The target is an archaeal restriction endonuclease, or possibly one domain of it. Its binding site brings together a helix, a strand and a loop near the C terminus.

Target sequence: MRRTDPGERWGDVVADSDATAAEYRDRGWTAVAAHPGDVNPVADAARVDVLLPGSEFEEANALVGDAEIDAVRVYAAAGEGVEYRLVVAEDDDAAVAVCVPTYLGTDEFEVLRAAADAAGALTVRLRPLDDRDVVEIDVTDPAVFFDEPADA

The starting minibinder, 65 residues long: MRRYYYLVRVPGPSGIEYEHRDSVDVDDDDLDDDEDVVYYVRRYLGNRYLLEVTKKGVPTTRLPQ

The two are predicted to dock like this:
């Protein structure tokens, strides 16, 4: 499978993700910022698979794997032919956050959007390279991820 | 209690301007008699750049920059 080029703004999005995690830490939260190796849309499943180094996967899993994620915030930007989404999963009761920057080529983004709209949901799935375990972040309102006005 | 959806612009330290969509639940008692819900949401958000406010079933209200 050919990898999507993350585009020229990716480094800045990753740096902004790091800064976001630092802001959570400044408020007394425990937060990690992921550094994805690969981001793969799986439109049939209304899902985005995010490949993480094993140590980062273990950190994210320790924070939100067993937690009740109670908010998912998404910060949207675009570059030439690429859609960027910085996904922040929070468990407010535990004061933890996991920041997950993502990128999708525009064509793949639109196919995923149609599938997620039809499903009424989107899943962001974190994966290690060689682990059978996963962490799933449910985006129950896909409009938040796709930067769309809410439907009436 | 009414749910309003909003769009804000959030500058990142890198210089990228992000868009962020979220919602807020507003108790009707929290509005002044003459206060537009748009201005209530703006005050709720503080100094963020509010771009849009939408109530479900009502056309989106866009705000001037």
């Amino acid at each position: 499978m050919r990898r999507t080029d993350p585009g020229e703004r990716w480094g800045d999005v990753v740096a902004d993700s790091d800064a976001t995690a630092a802001e959570y830490r400044d408020r007394g939260w425990t937060a990690v910022a992921a550094h994805p190796g690969d981001v793969n849309p799986v439109a049939d499943a209304a899902r985005v698979d995010v490949l993480l180094p094993g140590s980062e996967f273990e950190e994210a899993n320790a924070l939100v794997g067993d937690a009740e994620i109670d908010a998912v915030r998404v910060y949207a930007a675009a570059g030439e032919g690429v859609e960027y989404r910085l996904v922040v999963a929070e468990d407010d009761d535990a004061a933890v956050a996991v920041c997950v920057p993502t990128y999708l080529g525009t064509d793949e983004f639109e196919v995923l959007r149609a599938a997620a709209d039809a499903a009424g949901a989107l899943t962001v799935r974190l994966r290690p390279l060689d682990d059978r375990d996963v962490v799933e972040i449910d985006v129950t309102d896909p409009a938040v991820f796709f930067d769309e006005p809410a439907d009436a | 209690m009414r749910r309003y959806y909003y769009l804000v612009r959030v500058p990142g330290p890198s210089g990228i301007e992000y868009e962020h969509r979220d919602s807020v639940d507003v108790d009707d008692d929290d509005l002044d008699d003459d206060e537009d819900v748009v201005y209530y949401v703006r005050r709720y958000l503080g100094n963020r750049y509010l771009l849009e406010v939408t109530k479900k079933g009502v056309p989106t209200t866009r705000l001037p920059q």

The binder's second strand runs alongside target residues R73 to A77, reaching D16 on the target's helix and D147 on its loop. None of these binders has been made or tested, so every structure and outcome is a prediction. Each mutant is compared with the best so far, the working design.

Q: Binder E17 only grazes target A76 and A77. How would E to I at position 17 change the interaction?

A: It is predicted to weaken it. Isoleucine grazes the same alanines, but the binder shifts and its R21 stops resting on target E148 and P149, which may explain the loss.

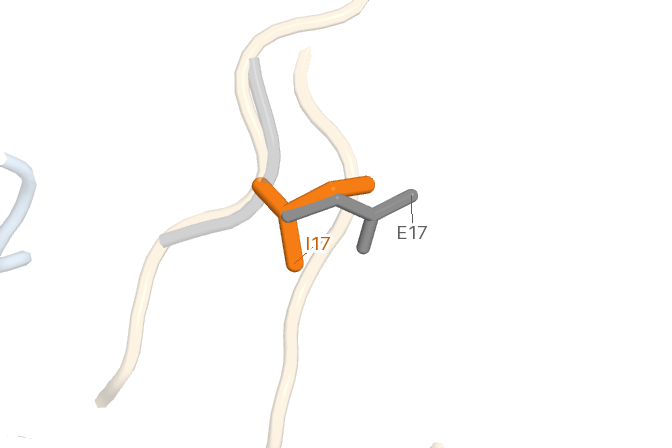
E to I at position 17, with the old side chain gray and the new one orange; target residues, blue in close-ups, are too distant to appear here. These views use one predicted model apiece and draw its polar contacts as dashes; the text follows the consensus of the predictions, so the two can differ.

Q: Binder Y18 hydrogen-bonds to target D16 and lies against Y75, A76 and A77. Binder E19 pairs backbones with target A76, while binder H20 contacts target R73, V74 and Y75. What follows from Y to M at position 18, E to M at 19 and H to W at 20?

A: Predicted binding becomes far weaker, with no reliable placement of the binder. The central strand is probably disrupted, though no single mutation can be blamed.

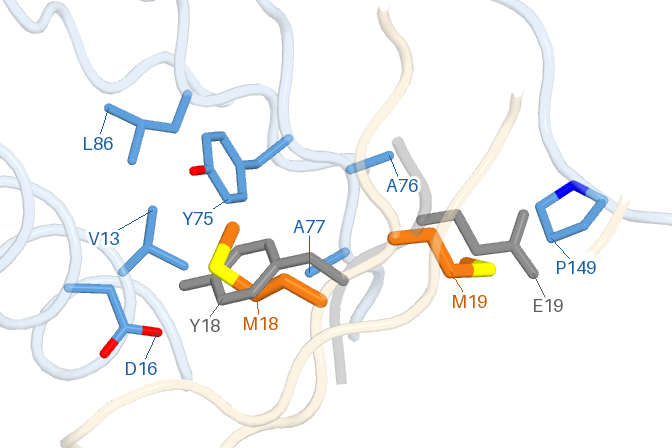
Y to M at position 18 and E to M at 19, with target D16, Y75, A76 and P149.

Q: Is the binder improved by Y to Q at position 18, replacing just the ring between target D16 and Y75?

A: It appears not; modelled binding worsens sharply, and no dependable complex emerges. Glutamine can hydrogen-bond, but probably cannot replace the broad aromatic surface bridging helix and strand.

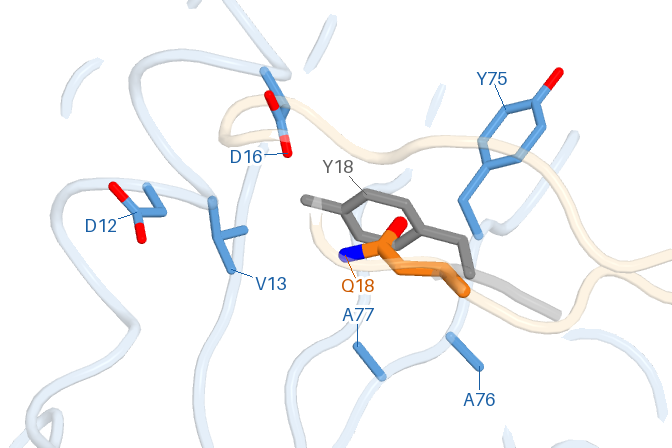
Y to Q at position 18, overlaid on the earlier pose, with target D16, Y75, A76 and A77.

Q: Binder D22 forms a salt bridge with target R73. How does D to Y at position 22 rate?

A: Very harmful, by prediction. The binder's placement becomes uncertain, plausibly because a bulky neutral ring cannot supply the charge pairing.

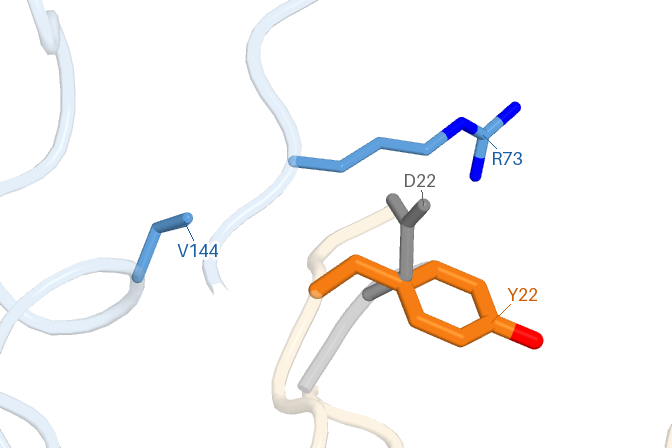
D to Y at position 22, with target R73 and V144.

Q: Binder K55 sits in a loop with no lasting target contact. How would K to R at position 55 change the interaction?

A: It is expected to strengthen it, and R55 enters the working design. Arginine makes no lasting contact either, and binder P13 loses its packing against target A19, so the contacts leave the gain unexplained.

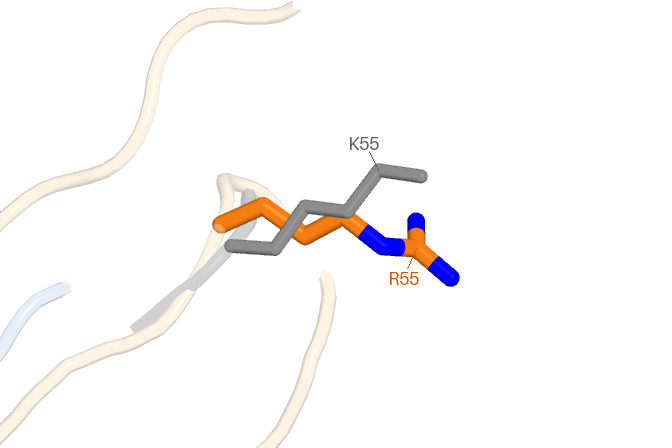
K to R at position 55, with no target residue near enough to draw.

Q: Binder G12 brushes target D16, binder P59 brushes target A152, and binder Q65 has no steady partner. What follows from G to A at position 12, P to E at 59 and Q to N at 65?

A: Computed binding becomes much weaker. Binder A12 takes over from P13 against target D16, binder R21 loses target E148, and neither E59 nor N65 engages the target. This mutant alone cannot separate the causes.

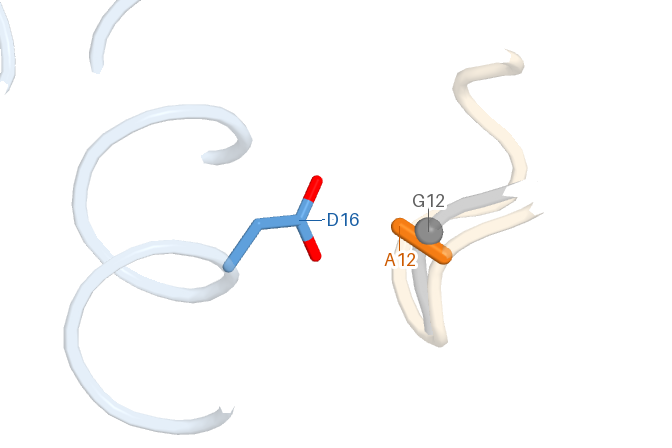
G to A at position 12, with target D16.

Q: Is the binder improved by P to E at position 59 alone, on the fifth strand where it skims target A152?

A: It appears not; predicted binding worsens greatly. Glutamate finds no stable partner, but losing so faint a contact hardly explains the drop.

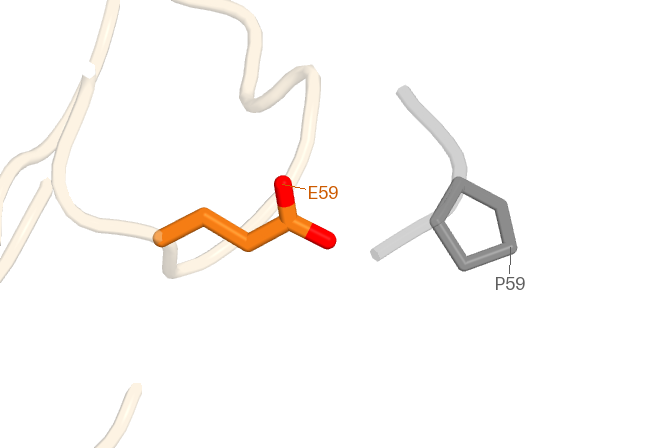
P to E at position 59, with the old binder overlaid on the new pose and no target residue in range.

Q: How does G to A at position 12 rate by itself, where the first strand brushes target D16?

A: Neutral, the prediction suggests, so glycine stays. The added methyl meets target D16 as binder P13 lets go of it, perhaps an even trade.

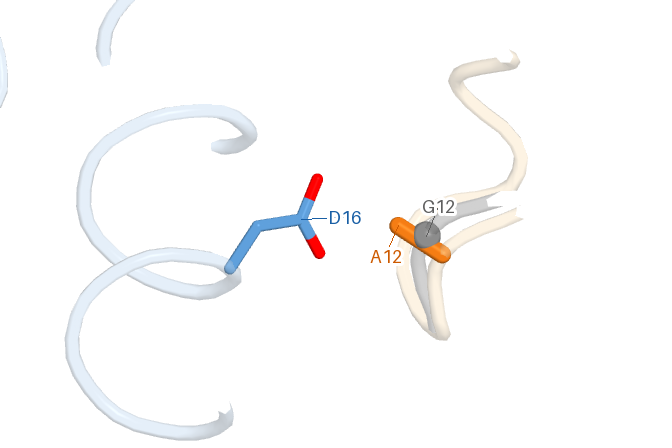
G to A at position 12 alone, beside target D16.

Q: Binder T60, on the fifth strand, rests against target P149. How would T to V at position 60 change the interaction?

A: It is predicted to weaken it considerably. Valine is similar in size yet holds no steady contact, so threonine's hydroxyl may help position this strand.

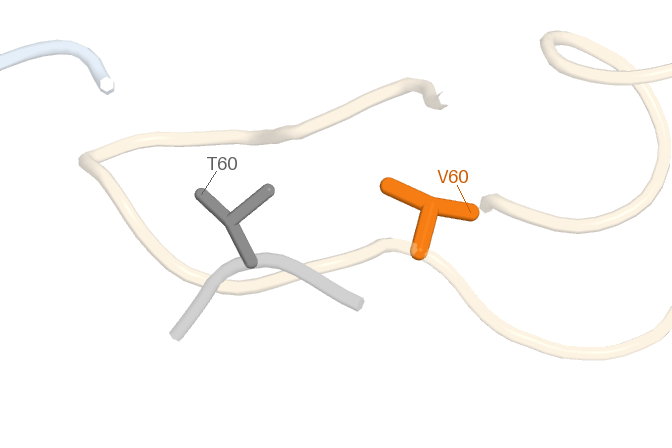
T to V at position 60, with the old binder overlaid on the new pose and no target residue in range.

Q: Binder V41, on the third strand, has no steady target contact, while G12 and P59 skim target D16 and A152. What follows from G to A at position 12, V to E at 41 and P to E at 59?

A: Modelled binding becomes stronger, and all three join the working design. Binder A12 meets target D16, though neither glutamate engages the target. Binder R43 and Y44 gain packing against target R27 and R73 respectively, while binder R21 loses its salt bridge to target D147.

Since A12 alone is neutral and E59 alone is harmful, E41 probably matters in this combination, perhaps by resettling the third strand.

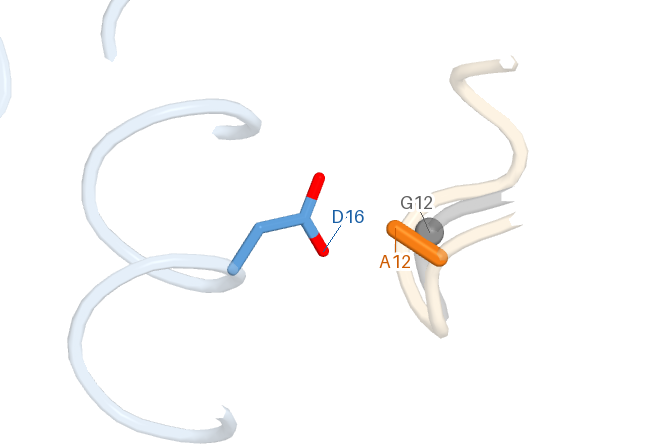
G to A at position 12 in this triple mutant, with target D16.

Q: Binder E19 shares a backbone hydrogen bond with target A76. Is the binder improved by E to I at position 19?

A: It appears not; predicted binding hardly changes, and glutamate stays. The bond survives, presumably because it needs only backbone atoms.

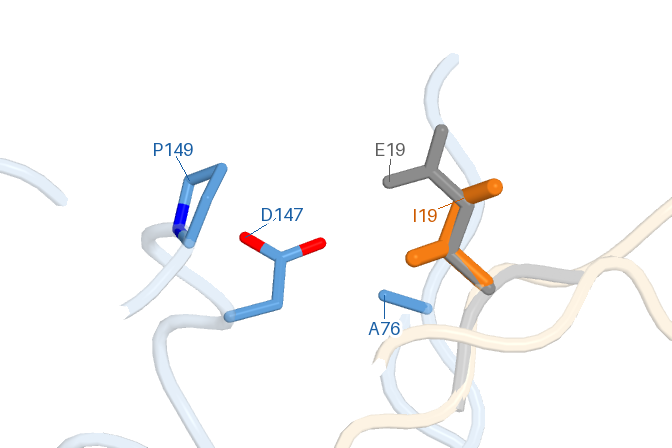
E to I at position 19, with target A76, D147 and P149.

Q: Binder I16 leans on R9 and D12 of the target's helix. How does I to L at position 16 rate?

A: Neutral, by prediction, so isoleucine stays. Leucine covers the same residues, suggesting either hydrophobic shape serves. New contacts from binder E19 and R21 to the target's loop bring no evident benefit.

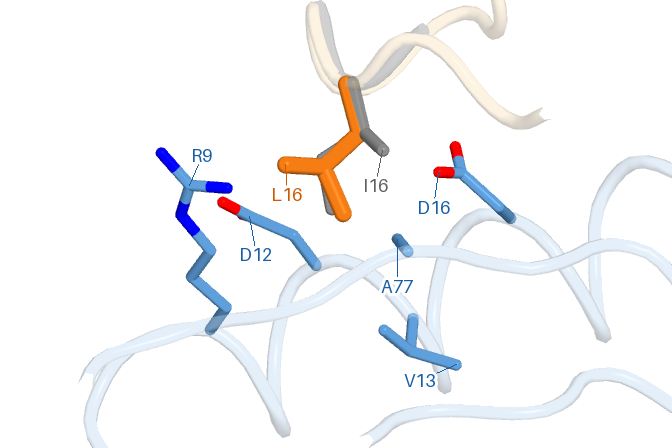
I to L at position 16, with target R9, D12, V13 and D16.

Q: Binder A12 touches target D16, binder D22 pairs with target R73, and binder Y44 lies against target R73 and Y75. How would A to N at position 12, D to W at 22 and Y to F at 44 change the interaction?

A: They are expected to weaken it severely, leaving no trustworthy pose. Losing the salt bridge is a plausible cause, as with tyrosine at 22, but the other mutations may contribute.

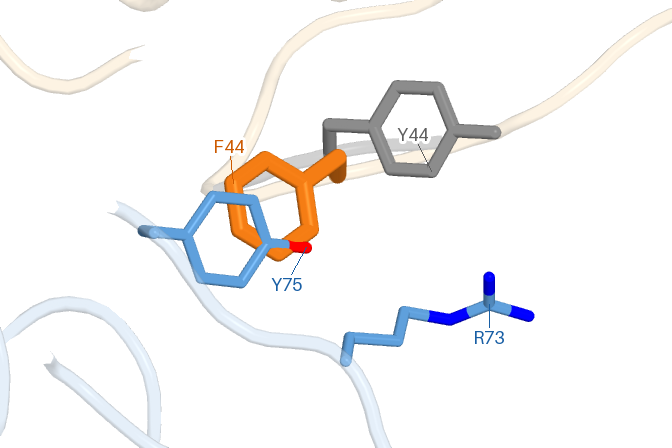
Y to F at position 44, overlaid on the earlier pose, with target R73 and Y75.

Q: Binder E17 grazes target A76, and binder L45 rests on target T20 and Y75. Binder H20 lies against target R73 and Y75 and hydrogen-bonds to V74's backbone. What follows from E to F at position 17, H to F at 20 and L to S at 45?

A: Computed binding becomes far weaker. In the binder, F17 makes only glancing contact, F20 keeps the packing without the hydrogen bond, and little S45 scarcely reaches the target. Either loss could be responsible.

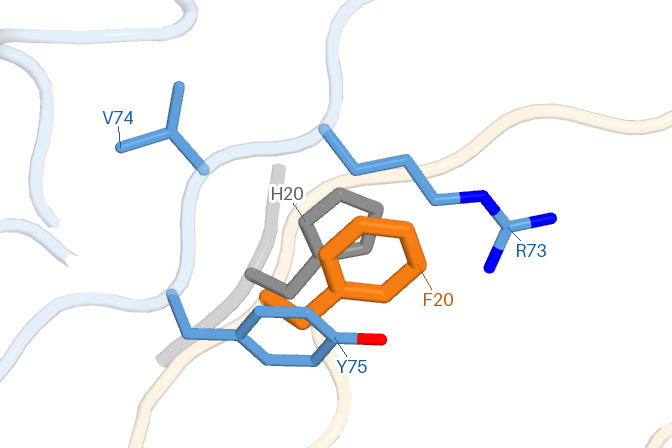
H to F at position 20, with target R73, V74 and Y75.

Q: Binder N47, on the fourth strand, has no lasting target contact. Is the binder improved by N to H at position 47?

A: It appears so in the prediction, and H47 joins the working design. Histidine has no steady partner either, but binder Y5 regains target A150 and binder R21 recovers its salt bridge to target D147. The effect is probably indirect.

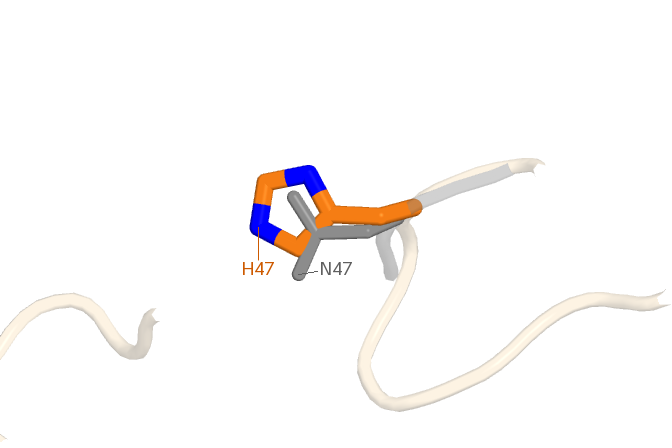
N to H at position 47, with no target residue near enough to draw.

Q: Binder P13 now rests on target A19, binder E19 contacts target A76 and D147, and binder L63 has no steady partner. How do P to A at position 13, E to L at 19 and L to I at 63 rate?

A: Harmful, by prediction. Binder A13 merely brushes target D16, binder L19 keeps the backbone bond and meets target P149, and I63 stays unengaged. Lost proline packing may matter, as may looser contact between binder Y5 and R21 and the target's loop.

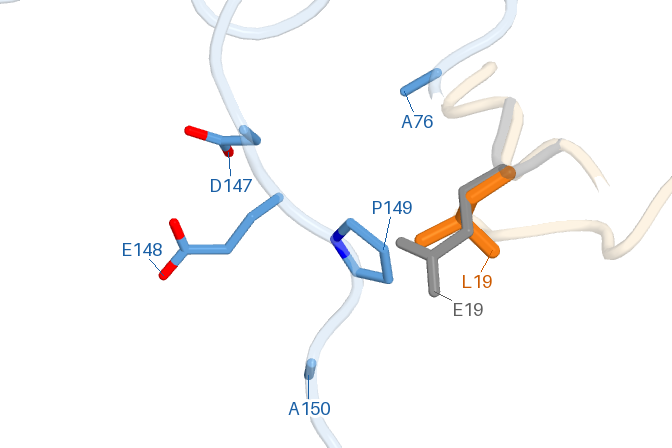
E to L at position 19, with target A76, D147, E148, P149 and A150.

The best design carries A12, E41, H47, R55 and E59, and is predicted to bind far better than the starting one, in a confidently modelled pose.

Final sequence: MRRYYYLVRVPAPSGIEYEHRDSVDVDDDDLDDDEDVVYYERRYLGHRYLLEVTRKGVETTRLPQ

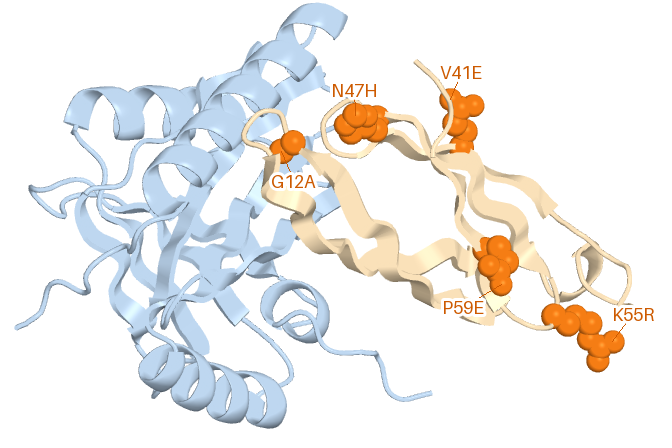
The final complex, with the target pale blue, the binder pale orange and the changed side chains as orange spheres.

So what does this target want? The predictions favor a binder strand that pairs with target A76 and carries tyrosine at 18 to bridge target D16 and Y75, a hydrogen-bonding ring at 20, arginine at 21 facing target D147, and an acid at 22 for target R73. Around that core, the favored design keeps binder S14 bonded to target D16, a hydrophobic side chain at 16, and binder Y44 and L45 against target Y75.

Position 19 tolerates isoleucine, and 16 tolerates leucine. The predictions argue against removing the ring at 18, putting aromatics at 22, or using isoleucine at 17 or valine at 60. The predicted gains come from outside the central strand, mostly at positions with no steady target contact, where a mutation's value can depend on what accompanies it.